The target was the transcriptional regulator CtsR from Bacillota, or possibly one domain of it.

Target sequence: MWSLADEMENWIKELLGAAEEGVVELRRSELASRFSCVPSQVTYVLTTRFVPERGYRVESHRGAGGYIRIVKLPRTDCRARLASRVGNRLSEREALSLVADLCRAGLIDEAAGRYLALVLRDEALGLPAALAAEVRARMLFTLLANV

Starting binder sequence: SKKKKKKKFAKIFIKIFKEIFELLIKYAGINDDNVKNFFNNTFYSLKKLIKDDDDDMDDFFEEIREELRKVYKFIREAVKKKKS

The predicted pose of the binder on its target:
Amino acid sequence: MWSLADEMENWIKELLGAAEEGVVELRRSELASRFSCVPSQVTYVLTTRFVPERGYRVESHRGAGGYIRIVKLPRTDCRARLASRVGNRLSEREALSLVADLCRAGLIDEAAGRYLALVLRDEALGLPAALAAEVRARMLFTLLANV
Amino acid sequence: SKKKKKKKFAKIFIKIFKEIFELLIKYAGINDDNVKNFFNNTFYSLKKLIKDDDDDMDDFFEEIREELRKVYKFIREAVKKKKS
Repeated sequence: MWSLADEMENWIKELLGAAEEGVVELRRSELASRFSCVPSQVTYVLTTRFVPERGYRVESHRGAGGYIRIVKLPRTDCRARLASRVGNRLSEREALSLVADLCRAGLIDEAAGRYLALVLRDEALGLPAALAAEVRARMLFTLLANV
Repeated sequence: SKKKKKKKFAKIFIKIFKEIFELLIKYAGINDDNVKNFFNNTFYSLKKLIKDDDDDMDDFFEEIREELRKVYKFIREAVKKKKS
């Protein structure tokens, strides 16, 4: 079953793809009206689907008209933001989430993402939990430094 | 091209494994079995991912395996120097 959030996300991505500089300015009221939804649903989509980890930044401008700017980040900015999430230790769940975001940001292709998702699991590493967490962090930091 | 992308990822992958081996040999209580198991598990996982009927994939995997063996030998020699 498709969702309203999915439709709104796709439409915004279509607008971003057509924009020369990867920037779209919209009003929350325009989005709510277009999709016949409440403003909290618009906020939900913006805060869950258009995050820096996925290559986007949302800027809110208060005042008359109340505009939002949705910016598709350059590949370099996506890398830096994802790298800031890599500490000294990563759980399996955290590492798999980062791989998914790397794929969505276009920093790695689907085949590389599938491979990383397999090797980052506890089952594949076969290491004590504390060491496995350090290994995951080192793997993803090294990947980010080289993509 | 597909080959260019595979070679780029292979170079990054070798750097990743080098970082991992360095971490492993610095870990207290590390032994050759831990390193061998890690190498075998990760290589086996890679092979499972790229199961197709393309003969180029077999050559690609062998290239990675050879580079990883070189890294493994280098790290073992470094560990021996630390213990002597």

All structures and effects described here came from computer modelling and are plausible predictions, untested by experiment.

## Mutant 1: I20Y and L46M

In the binder, I20 on helix 1 lay against target V135, R138 and M139, and L46 on helix 2 met target Y115. Changing both was predicted to impair binding, so the starting design remained the reference. The mutant could not be placed reliably on the target. Tyrosine may have been too bulky for that site, but neither change was tested alone.

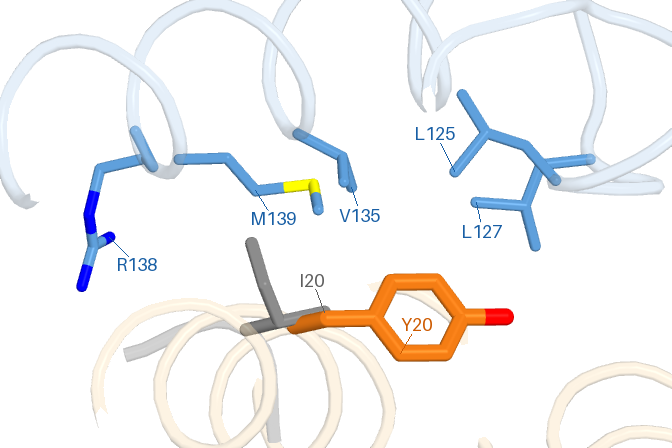
Binder change I20Y near target L125, L127, V135, R138 and M139, with the old side chain gray, the new one orange and target residues blue. These views use one predicted model apiece and draw its polar contacts as dashes; only those that persist from model to model count as bonds in the text.

## Mutant 2: F39I and K83E

Neither F39 on binder helix 2 nor K83 on helix 3 touched the target consistently. Predicted affinity increased, and this mutant became the reference. I39 stayed clear, while E83 reached target P128. The binder repositioned, bringing its Y72, R76 and V79 against target L125, G126 and L127. Engaging helix 3 probably helped, though the credit could not be assigned to either change.

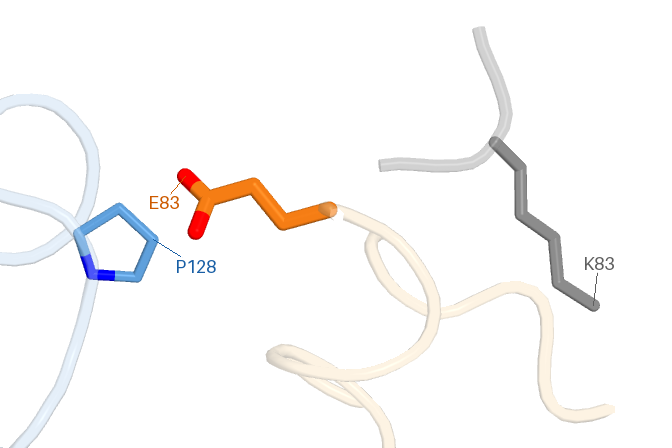
Binder change K83E beside target P128, with the old binder overlaid on the new pose.

## Mutant 3: I16L

Binder I16 rested on target M139, T142 and L143. With leucine there, predicted affinity decreased sharply, and no reliable binding position emerged. The two residues are equal in size but branch differently, suggesting that this largely hydrophobic patch was sensitive to shape.

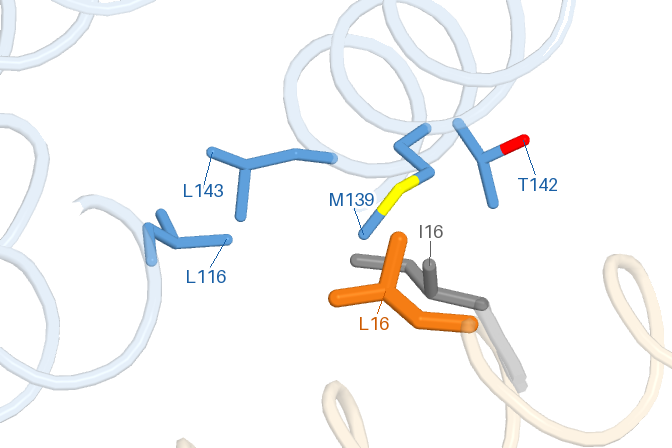
Binder change I16L near target L116, M139, T142 and L143, with the mutant overlaid on the earlier pose.

## Mutant 4: Y27L

Y27, on binder helix 1, leaned against target L131. The leucine mutant was a much poorer predicted binder, and its placement was uncertain. The long, flat ring may have covered L131 in a way that a shorter side chain could not.

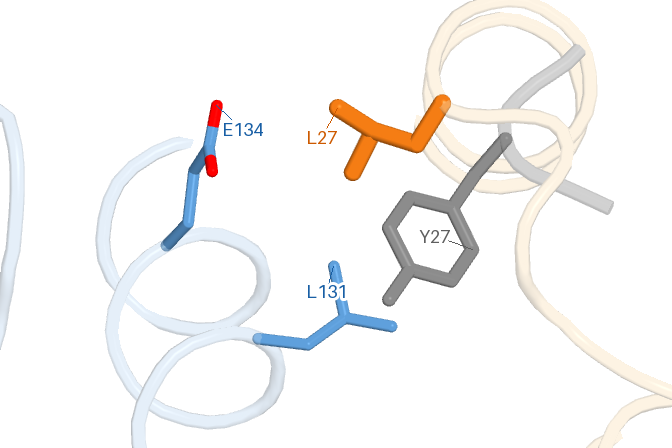
Binder change Y27L near target L131 and E134.

## Mutant 5: E19Q

Binder E19 formed a salt bridge with target R138. The predicted effect of glutamine was strongly negative. Q19 still hydrogen-bonded to R138, but binder I20 lost touch with that arginine. Since the shape hardly changed, the missing negative charge was the likely cause.

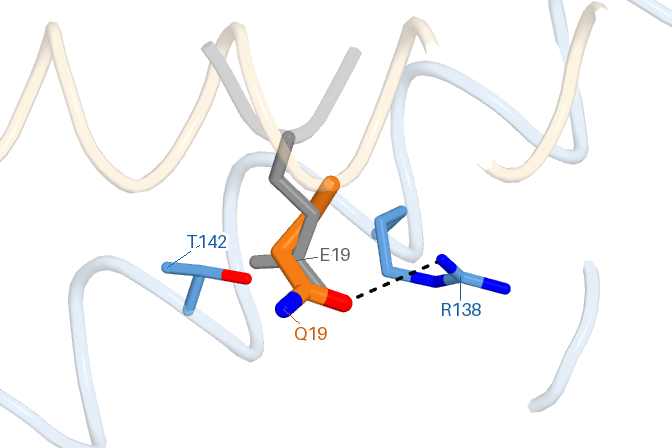
Binder change E19Q near target R138 and T142.

## Mutant 6: L68Q

L68, on binder helix 3, had no regular partner on the target. Glutamine was predicted to improve binding, and the mutant became the reference. Q68 hydrogen-bonded to target Y115 and lay against V119. Its amide offered a polar interaction unavailable to leucine, which apparently outweighed binder L24 losing target L127 and L131.

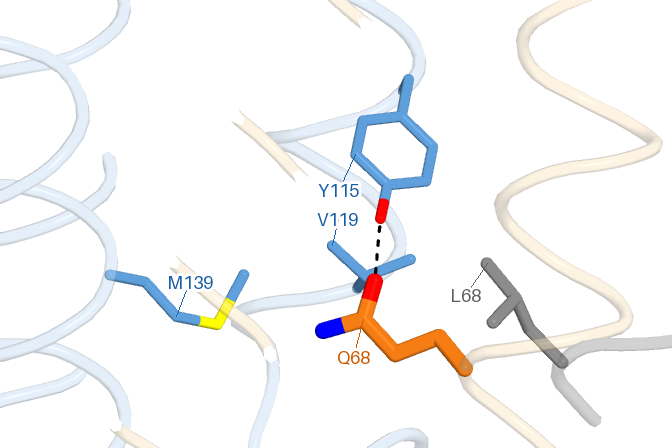
Binder change L68Q near target Y115, V119 and M139.

## Mutant 7: R76Q

Binder R76 hydrogen-bonded to the backbone of target L125 and touched G126 and L127 in the adjoining loop. Predicted affinity fell steeply with glutamine. Q76 no longer held the loop, the binder moved, and the salt bridge from binder D58 to target R114 disappeared. Arginine's reach probably helped to keep helix 3 in place.

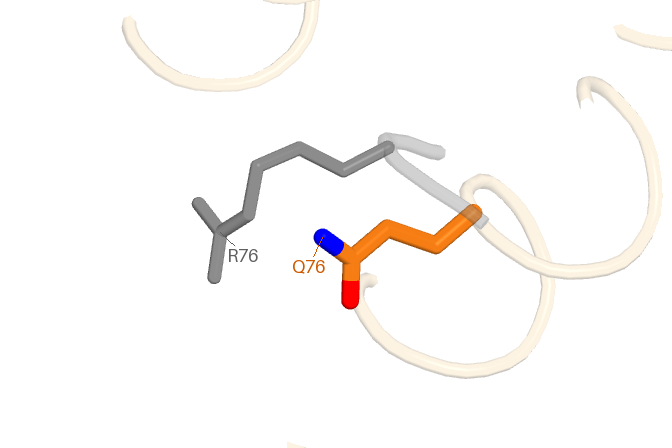
Binder change R76Q, with the old binder overlaid on the new pose and no target residue near enough to show.

## Mutant 8: I16V and F61H

Binder I16 touched target M139 and T142, while F61 on helix 3 covered target A111, A112 and Y115. The pair was predicted to impair binding severely. V16 kept its partners and added L143, but H61 disengaged. The binder shifted, and its I64 and R65 left target Y115. A polar ring plausibly suited the alanine patch poorly, although valine may also have contributed.

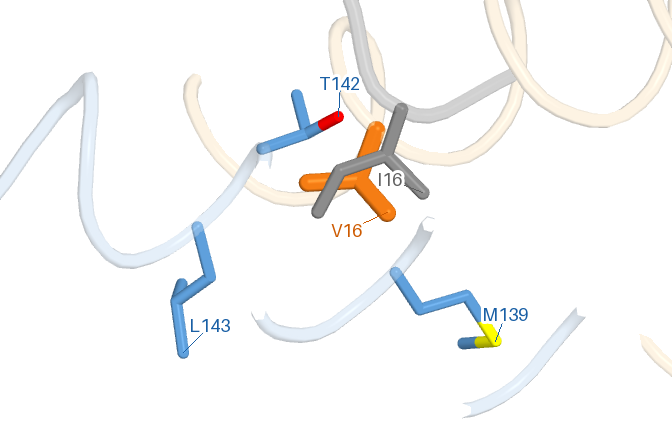
Binder change I16V near target M139, T142 and L143.

## Mutant 9: K5S and L23F

On binder helix 1, K5 made a salt bridge with target D109, and L23 sat against target E134, V135 and R138. This mutant was a poorer predicted binder. S5 only grazed D109. F23 added L131, but binder E19 lost its salt bridge to R138. The weakened charge pairing may explain the result, with each change's share unknown.

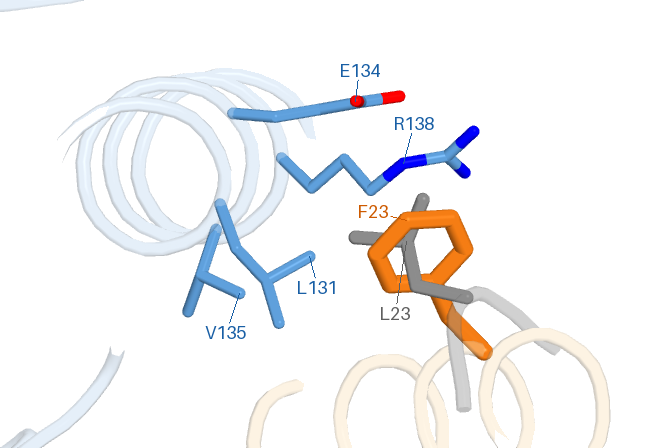
Binder change L23F near target L131, E134, V135 and R138.

## Mutant 10: R69K

R69, on binder helix 3, made no lasting contact with the target. Swapping it for lysine had a negative predicted effect. K69 kept the charge and also stayed off the target, so the contacts offered no explanation.

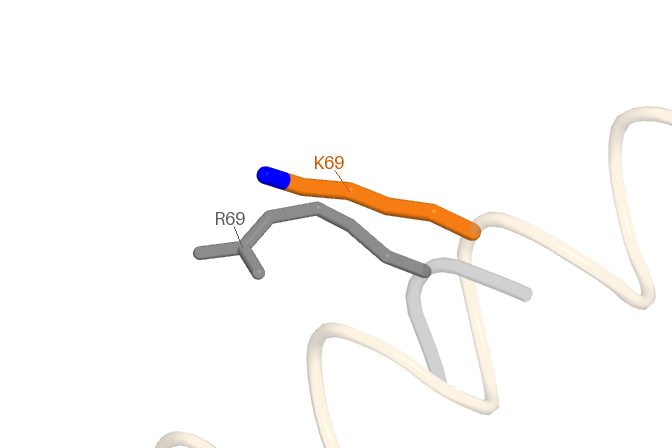
Binder change R69K, with no target residue near enough to show.

## Mutant 11: F13E and Y72L

Binder F13 lay against target Y115. Binder Y72 hydrogen-bonded to the backbone of target V119 and touched A124 and L125. Predicted affinity decreased greatly. E13 gained a hydrogen bond to Y115, whereas L72 merely brushed A124, and the binder settled differently, with its D58 and F61 losing contacts. Losing either aromatic ring, or the tyrosine hydroxyl, could have been responsible.

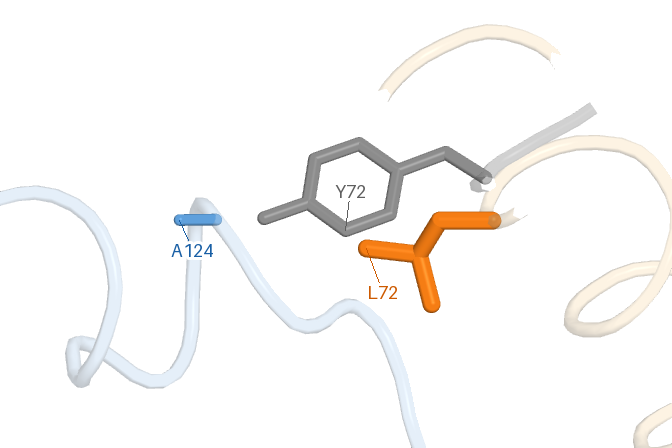
Binder change Y72L beside target A124, with the old binder overlaid on the new pose.

## Mutant 12: F9W

F9, early in binder helix 1, touched target A112. Tryptophan gave a better predicted binder, which became the reference. W9 kept A112 and extended to target I108 and L143. Its larger ring probably filled hydrophobic space that phenylalanine had left open.

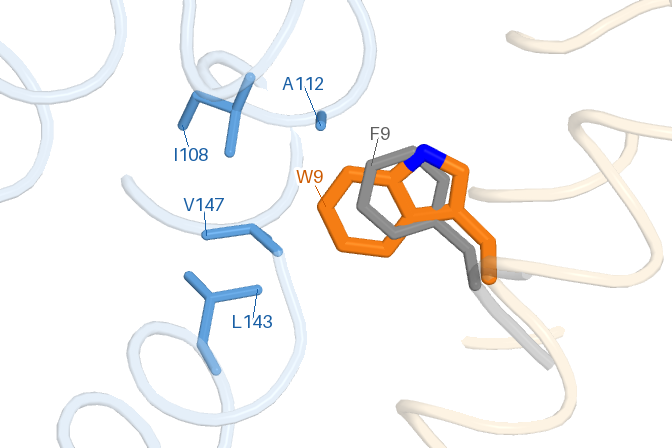
Binder change F9W near target I108, A112, L143 and V147.

## Mutant 13: L23V

Binder L23 contacted target E134, V135 and R138. Valine was predicted to impair binding greatly. V23 no longer reached V135, and binder Y72 lost its hydrogen bond to target V119. Valine was probably too short, and it also favors helices less than leucine does.

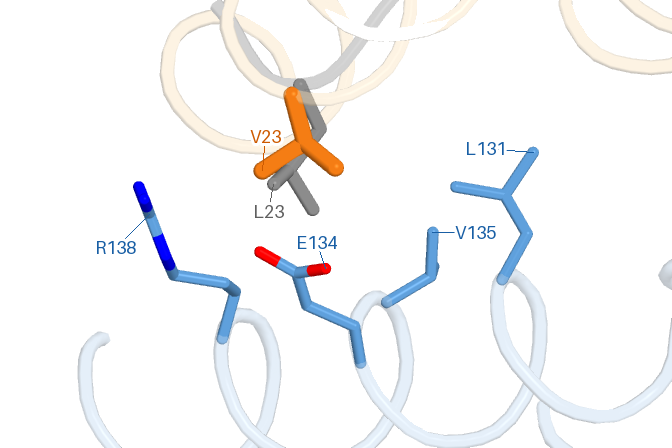
Binder change L23V near target L131, E134, V135 and R138.

## Mutant 14: I20V and R76Q

Binder I20 rested on target V135 and M139, while binder R76 bonded to the backbone of target L125 and touched G126. The predicted effect was strongly negative. V20 retained its partners, but Q76 let go, and the repositioned binder lost the salt bridge from its K5 to target D109. Given mutant 7, R76Q may have been enough to cause this, leaving the effect of I20V unclear.

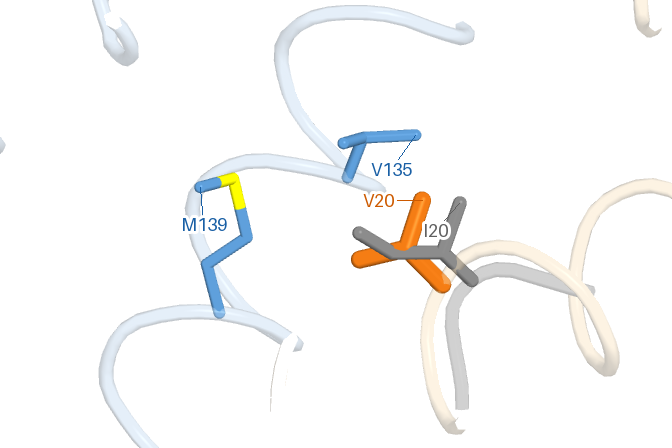
Binder change I20V near target V135 and M139.

## Mutant 15: K7E

K7, on binder helix 1, had no persistent target contact. Reversing its charge left predicted affinity about the same, and the reference was kept. E7 did not engage the target either, which probably explains the tolerance.

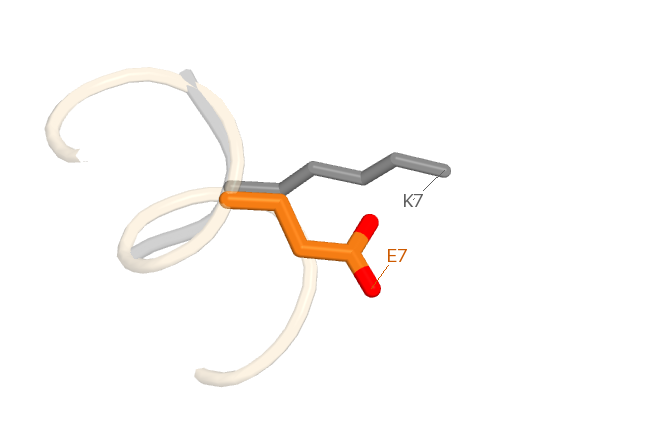
Binder change K7E, with no target residue near enough to show.

## Mutant 16: F61L

Binder F61 lay over target A111, A112 and Y115. Leucine made a far poorer predicted binder. L61 fell away from the patch, and binder R65 and Y72 also lost interactions. Since histidine had disengaged too, the site seemed to need a side chain that was both large and nonpolar.

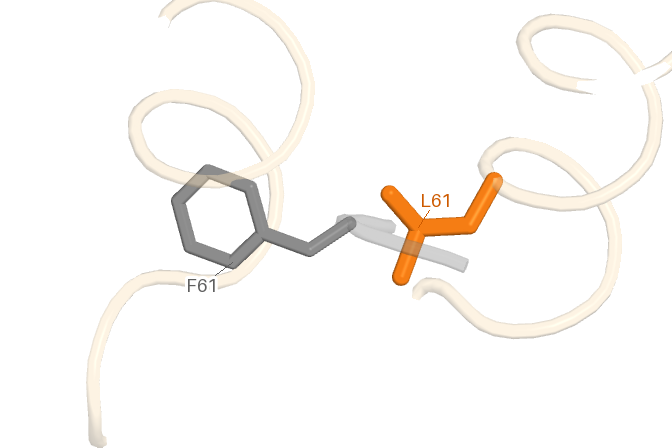
Binder change F61L, with the old binder overlaid on the new pose and no target residue near enough to show.

## Mutant 17: K15S

Binder K15 touched and hydrogen-bonded to target N146. Serine was predicted to leave binding essentially unchanged, and the reference stayed. S15 only skimmed target T142 and N146. The lysine's hydrogen bond probably added little, as is common when water competes for the same groups.

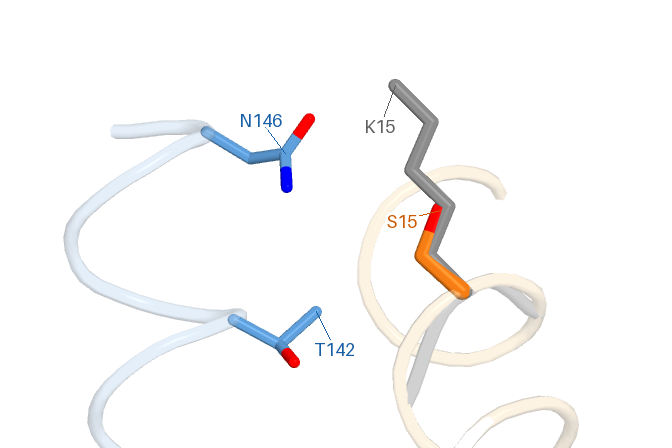
Binder change K15S near target T142 and N146.

## Mutant 18: R76Q

This change was tried alone again, now with W9 in the binder, where R76 still held the target L125 backbone and G126. Predicted affinity decreased sharply. Q76 detached, the binder moved, and its W9 and I12 left target L143. The larger ring at position 9 evidently could not compensate for losing the hold on the loop.

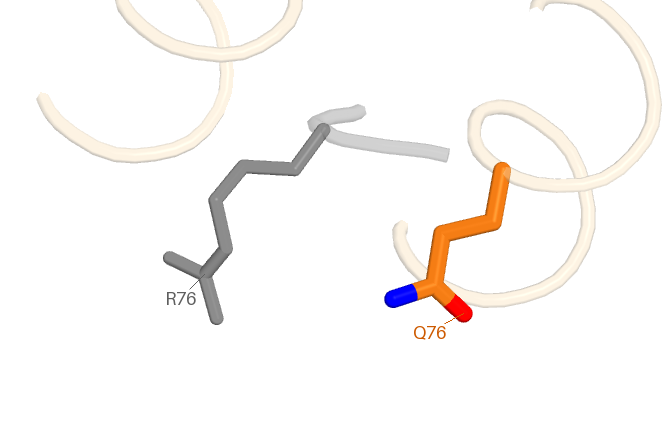
Binder change R76Q, with the old binder overlaid on the new pose and no target residue near enough to show.

## What the predictions favored

The best design was mutant 12, carrying F9W, F39I, L68Q and K83E. It was a far better predicted binder than the start, with a confidently modelled interface.

Final binder sequence: SKKKKKKKWAKIFIKIFKEIFELLIKYAGINDDNVKNFINNTFYSLKKLIKDDDDDMDDFFEEIREEQRKVYKFIREAVKKKES

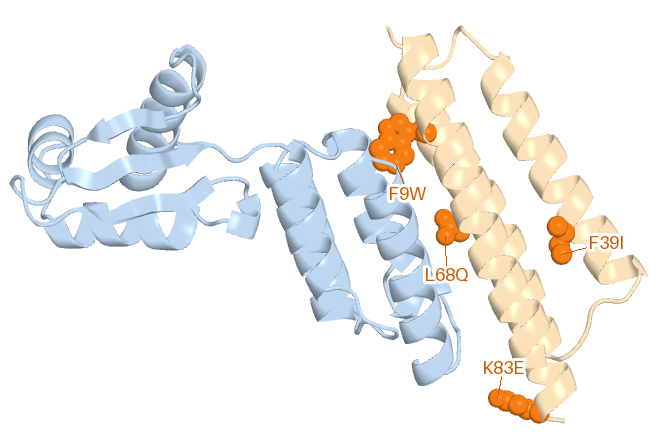
The final complex, with the target pale blue, the binder pale orange and side chains that differ from the start as orange spheres.

Binder helices 1 and 3 carried the interface. On helix 1, the predictions favored closely fitted hydrophobic side chains: tryptophan at 9 against target I108, A112 and L143, isoleucine at 16 against M139 and T142, leucine at 23 against V135, and tyrosine at 27 against L131. They also favored a negative charge at 19, facing target R138. Binder K5, F13 and I20 contributed contacts but were only changed in pairs, so their requirements were less certain.

On helix 3, the predictions favored phenylalanine at 61 over target A111, A112 and Y115, glutamine at 68 bonding to Y115, and arginine at 76 reaching the L125 backbone. Binder Y72 added a backbone hydrogen bond to target V119, though it too was never changed alone.

The changes to avoid were those that shortened or reshaped the fitted side chains, neutralized E19 or replaced R76 with glutamine. Even lysine for binder R69 was disfavored, for no evident reason, while binder positions 7 and 15 tolerated the changes tried.